# Mutating a nanobody against Pyrococcus furiosus desampylase

The starting design is a nanobody that lays framework residues Y37, R45, W47 and W112 against desampylase's helical surface. Its CDR3 follows the same surface toward a neighbouring loop, while CDR1 and CDR2 meet a second patch.

Target: MPSSSKSDFSFSTLIIPQHYLRAILKVVSSSSVEVCGFLFGKENRVLKVRFIRNRLNSPVEFEMDPEEMLKALEEAEQENLEVVGIFHSHIACPPIPSGKDLEGMKRWPVIWLIVNEKGEYKAWILSEKNKISEVKIVVE

Starting nanobody: EVQLLESGGGEVQPGGSLRLSCAASGFTISNLLLSWYRQAPGKQREWVSVIYPGGSTDYAESVKGRFTISRDNAKNTLYLQMSSLRAEDTAVYYCTSVSLRRLPGLESLLYWGQGTLVTVKP

A model of the two together, with the target as the first chain:
Amino acid sequence: MPSSSKSDFSFSTLIIPQHYLRAILKVVSSSSVEVCGFLFGKENRVLKVRFIRNRLNSPVEFEMDPEEMLKALEEAEQENLEVVGIFHSHIACPPIPSGKDLEGMKRWPVIWLIVNEKGEYKAWILSEKNKISEVKIVVE
Amino acid sequence: EVQLLESGGGEVQPGGSLRLSCAASGFTISNLLLSWYRQAPGKQREWVSVIYPGGSTDYAESVKGRFTISRDNAKNTLYLQMSSLRAEDTAVYYCTSVSLRRLPGLESLLYWGQGTLVTVKP
């Protein structure tokens, strides 16, 4: 069975430590702009969260600062971690992918954790047929 | 054995054009995130452009409209077409390859080339 490239996009769950989820939600609740970053870890298990500056500084869209992104990836490499997913926030919207999010998911074909200022959160993945599926979140 | 090798740098007059190439060996660049960075003498490394696995591209504001990133999967090569060059574009240009997950035959998330010098005469 091809073990790495196909199975990474078929995970039905995202495992995230409670303290990381709480940290993301706390930052999001006090931000006037979309917050974003990486979920680093192994397979579907989050081991480290890295916030990345939103270079657009916008309440309706995000774009990771490329220099912070590269630095974060270098750090993950040194720690032997993978990109499990990406997170970003919505303001005044449910945690469901927008049209812009769909384009972003094609660029970053990993698990997407979307959160909002009301503390709602959901995770999503884009299949090879460009169909969106919800990923179950297991908080530990 | 995994290598990214830049070429195409050189001296050029202001307003001129150059095409940089980044040839990959030991792995396939399709479906990878690929970027160009540059570093001028005495300055911090600066992001220039990215091409995503899905083919979308983006550029630093300072080069937007003048530089074009592309890739040729058949030749396993990333390109940066530079036009309307200015003195401030003088730098060593590096390509990078990022795998979002570890893939067979790729042992690192991030690979760098050794760089190619572009000099735009004052």

Every effect on binding described here comes from calculations on modelled structures, with nothing measured in the lab. Numbering is sequential along each chain and follows no antibody scheme.

## Variant 1: D58H+L100R+L110H

D58H+L100R+L110H leaves predicted affinity about where it starts. All three new side chains form hydrogen bonds: H58 with target E63 and R107, R100 with the target R107 backbone, and H110 with target E74 and E77. However, the pose shifts and binder R45 loses its salt bridge to target E74, which may offset those gains.

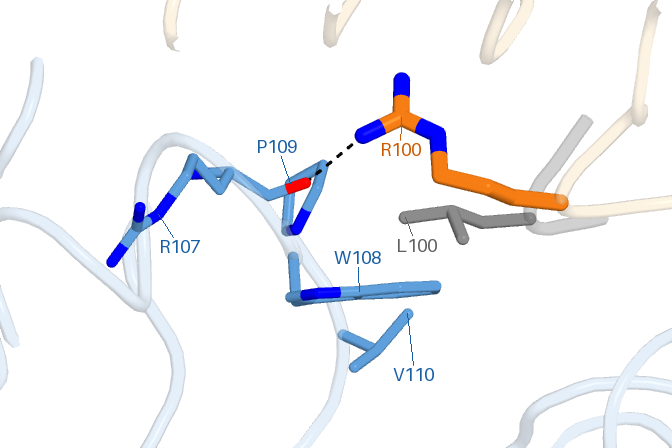
L100R beside target R107 and W108, with the old side chain gray, the new one orange and the target blue. The close-ups each come from a single predicted structure, whose polar contacts are dashed; the description keeps to bonds found in a majority of the models.

## Variant 2: R102P+S108G+L109N

R102P+S108G+L109N performs much like the start in silico. Target E77 loses its salt bridge with binder R102 and its hydrogen bond with binder S108. Possibly in compensation, P102 meets target F11 and binder N31 bonds to target R107.

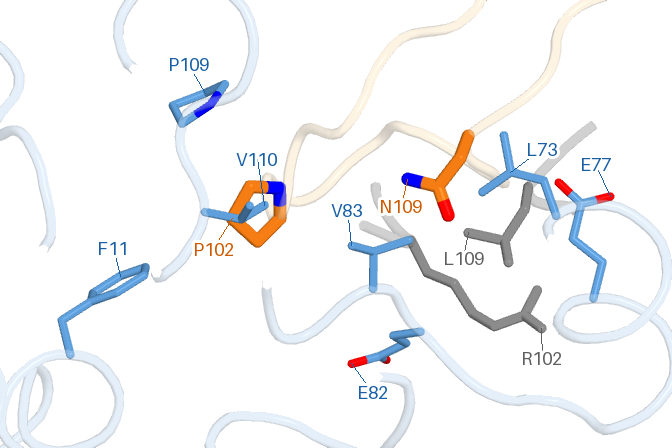
L109N and R102P near target F11, L73 and E77.

## Variant 3: P53W+R101F+P104L

Predicted binding is essentially unchanged by P53W+R101F+P104L. In a shifted pose, W53 spreads across target M69, R107 and W108, where proline reaches only R107. F101 rests against target E82, and position 104 still has no steady partner. The added bulk brings no net benefit.

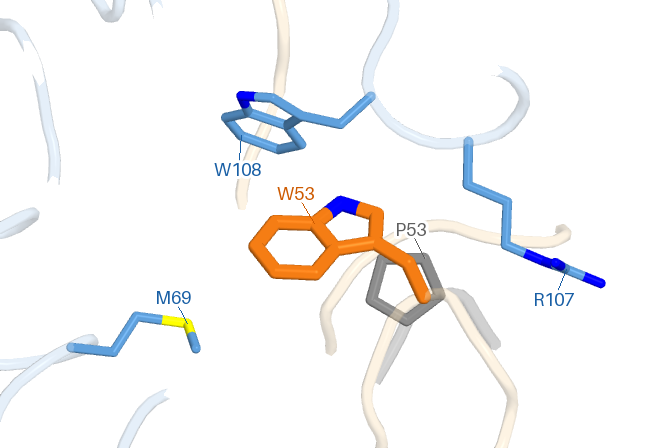
P53W against target M69, R107 and W108, with the old binder overlaid on the new pose.

## Variant 4: R101E+R102K+E107N

R101E+R102K+E107N is predicted to impair binding. K102 hydrogen-bonds to target N80 in place of arginine's salt bridge to target E77, which also loses its bond to the binder L109 backbone. E101 only grazes the target, and N107 makes no steady contact. A looser hold on target E77 may contribute, although variant 2 tolerates losing that salt bridge.

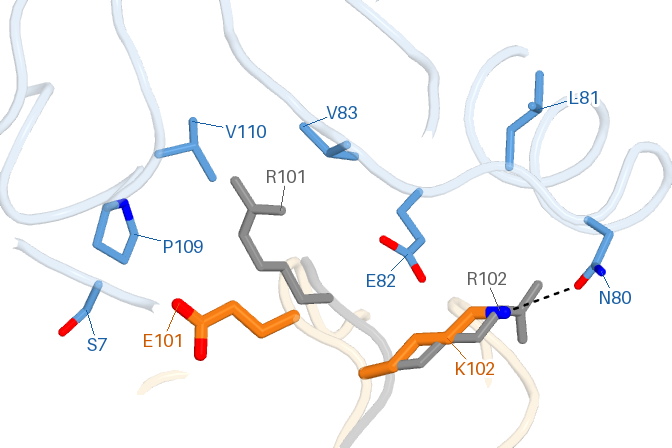
R102K and R101E near target S7, N80, E82 and P109.

## Variant 5: S56T

S56T is neutral in silico. Serine has no steady contact here, and threonine's extra bulk only brings it to the edge of target R107. The starting design remains the running best.

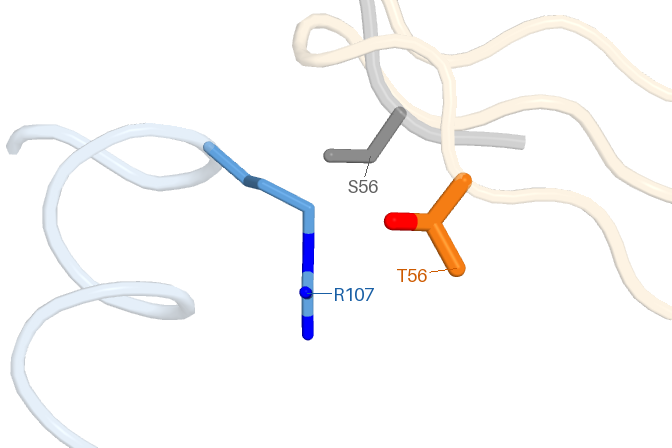
S56T beside target R107.

## Variant 6: G54D

Predicted affinity is slightly higher with G54D, which becomes the running best. Glycine makes no steady contact, whereas aspartate lies against target K106. An acidic side chain plausibly suits the target's basic K106/R107 patch, though no salt bridge appears in this model.

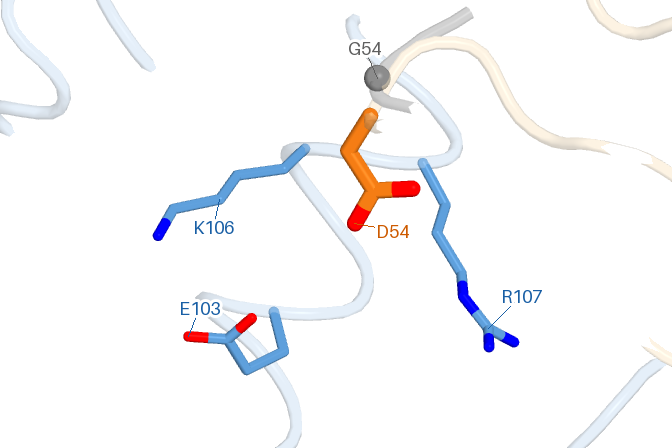
G54D near target E103, K106 and R107.

## Variant 7: L100E

L100E roughly matches the running best in silico. As the pose shifts, glutamate keeps leucine's contacts with target V83 and W108 and reaches target V110. It also pairs backbone to backbone with V83, a bond that does not use the new charge.

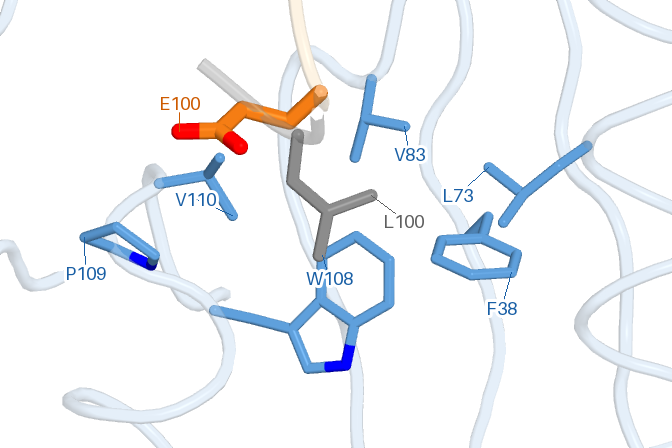
L100E among target V83, W108 and V110.

## Variant 8: Y52L+P104D+L109R

Y52L+P104D+L109R is predicted to impair binding severely. The nanobody cannot be placed reliably, so its new contacts are unknown. In the running best, Y52 lies against target R107 and W108, and L109 against target L73, E82 and V83. Removing the ring or putting a charge into that partly nonpolar site could each be costly.

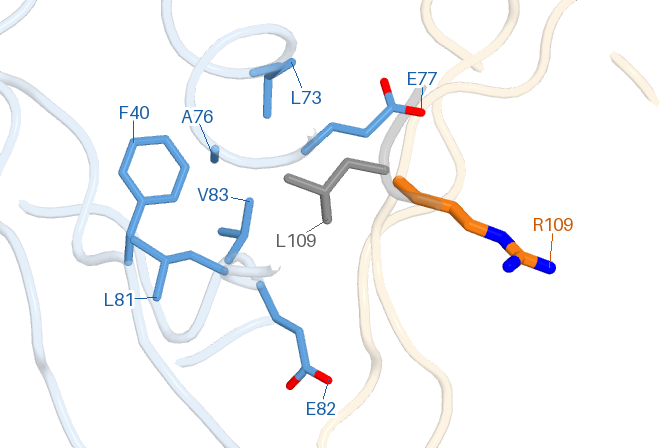
L109R with target L73, E77, E82 and V83.

## Variant 9: D54G+R102P+L109N

D54G+R102P+L109N underperforms in silico. Position 54 leaves target K106, proline cannot keep arginine's salt bridge (now with target E82), and N109 gives up leucine's contacts with target L73 and V83. The pose also moves. Both CDR3 mutations are tolerated in variant 2, so context probably matters.

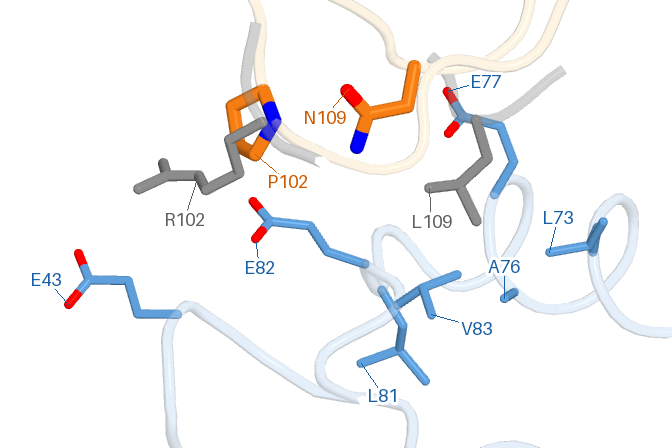
L109N and R102P near target L73, E77, E82 and V83.

## Variant 10: L33Y+L100Y+L109F

With L33Y+L100Y+L109F, predicted affinity hardly moves. Position 33 switches from target W108 to M69, and Y100 hydrogen-bonds to the target V83 backbone. F109 keeps target E82 and V83 but lets go of L73 and E77. The aromatic rings seem mostly to exchange contacts.

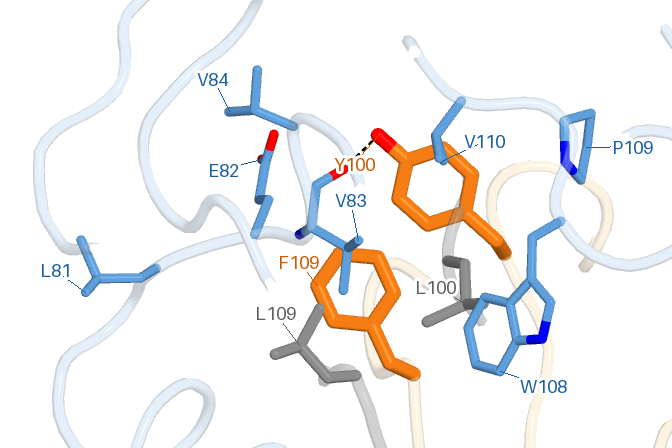
L109F and L100Y around target E82, V83 and V110.

## Variant 11: Y52D+R102H+P104W

Predicted affinity is probably lower for Y52D+R102H+P104W. D52 loses tyrosine's contact with target W108, and H102 touches target E82 without arginine's salt bridge. W104 reaches target F11, apparently without making up the difference.

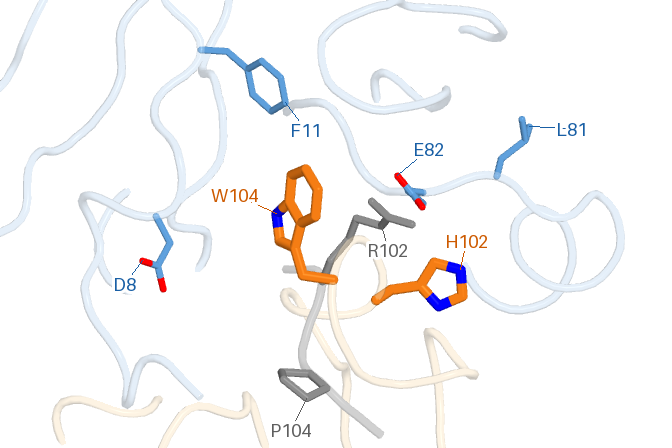
R102H and P104W near target F11 and E82, with the old binder overlaid on the new pose.

## Variant 12: Y52W+P104Y+S108N

Y52W+P104Y+S108N makes no clear difference to predicted binding. W52 retains target R107 but not W108, Y104 finds target P2, and N108 preserves serine's hydrogen bond to target E77. The running best still carries only G54D.

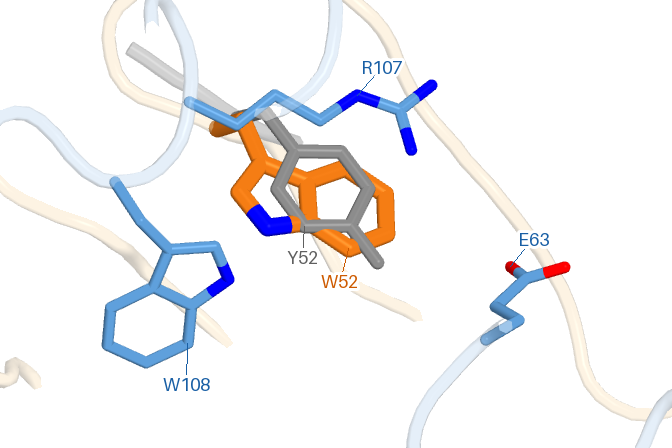
Y52W beside target E63, R107 and W108.

## Variant 13: P53I+D54G+L110Q

P53I+D54G+L110Q outperforms the running best by a wide margin in silico and replaces it. Position 53 moves from target R107 to P109, while position 110 moves from target L70 and E74 to E74 and E77, polar surroundings that should suit glutamine. G54 only brushes the basic patch.

The pose shifts too, with binder W47 and V50 taking over target L70 from binder Y37 and R45. This reseating may explain the gain, but no single mutation can be credited.

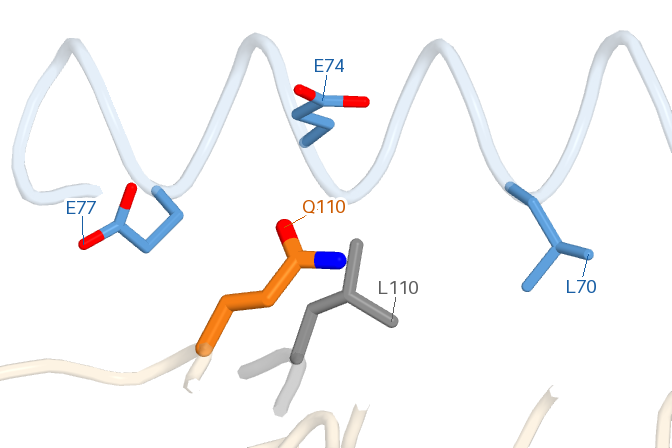
L110Q beside target L70, E74 and E77.

## Variant 14: I53P+G54D+S56T

Predicted affinity is lower after I53P+G54D+S56T. D54 forms a salt bridge with target R107 and T56 keeps serine's hydrogen bond to it, but proline gives up isoleucine's contact with target P109. Since G54D and S56T do no harm individually in earlier backgrounds, losing I53 is the likeliest cause.

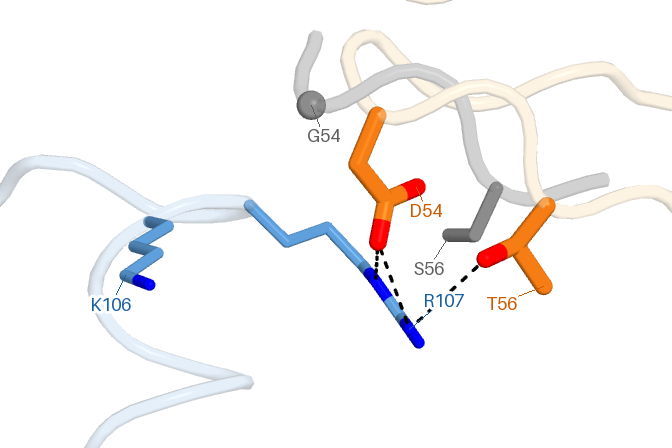
G54D and S56T beside target K106 and R107.

## Variant 15: G54D+V98R+S108G

G54D+V98R+S108G is predicted to improve binding and is carried forward. Where valine simply touches target L73, R98 keeps that contact, hydrogen-bonds to its backbone and forms a salt bridge with target E77. Arginine's long aliphatic stem and charged tip suit a leucine next to a glutamate. D54 settles against target K106 and R107, while position 108 remains marginal. The gain may be shared among the mutations.

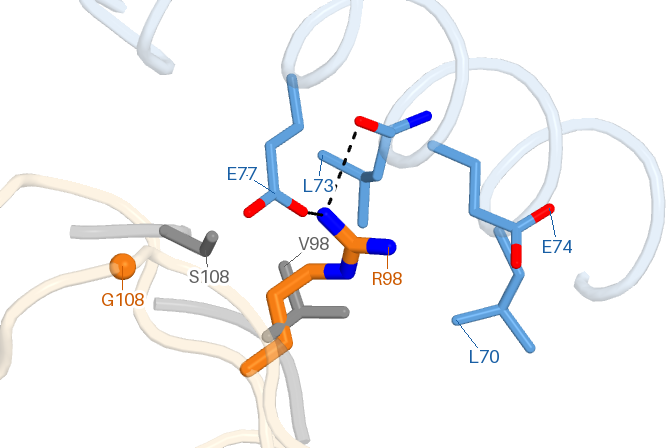
V98R and S108G along target L70, L73, E74 and E77.

## Variant 16: D54G

D54G alone underperforms in silico and is not kept. Glycine makes a backbone hydrogen bond with target K106 but has no side chain to lay against K106 and R107. Together with variant 6, this suggests that aspartate itself helps.

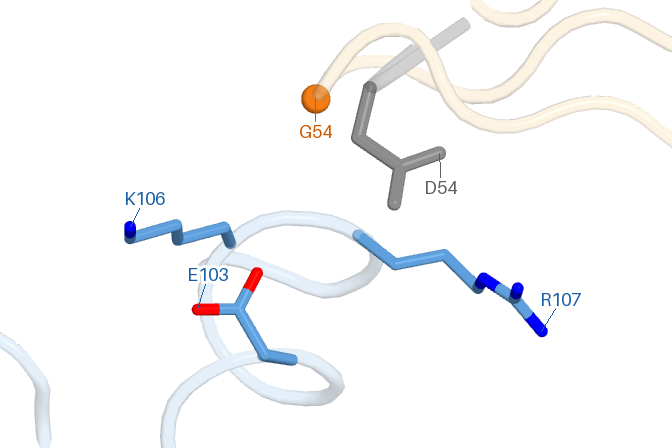
D54G near target E103, K106 and R107.

## Final design: P53I+G54D+V98R+S108G+L110Q

The overall best is variant 15, which far outperforms the start in silico and has a confidently modelled interface.

Final nanobody: EVQLLESGGGEVQPGGSLRLSCAASGFTISNLLLSWYRQAPGKQREWVSVIYIDGSTDYAESVKGRFTISRDNAKNTLYLQMSSLRAEDTAVYYCTSRSLRRLPGLEGLQYWGQGTLVTVKP

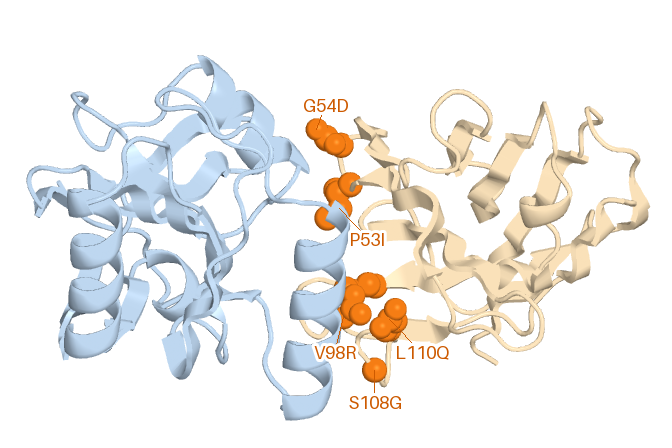
The final complex, with the target pale blue, the binder pale orange and side chains that differ from the start as orange spheres.

## What this target wants

Along the target helix, the predictions favor nonpolar cover for L70, supplied by binder L33, W47 and V50. Toward target E77 they favor polar partners: arginine at binder position 98 and backbone hydrogen bonds from L109 and Q110. Binder L100 pairs with the target strand at V83, and binder R101 forms a salt bridge with target E82.

At the target's K106–P109 patch, the favored CDR2 has an aromatic at 52, isoleucine at 53, aspartate at 54 and a small hydroxyl side chain at 56. Of the retained mutations, only G54D is tested alone.

The predictions argue against combinations that strip the ring from binder position 52, or that weaken CDR3's hold on target E77 and E82 without compensation. Extra aromatic bulk and changes at binder position 104 show no predicted benefit.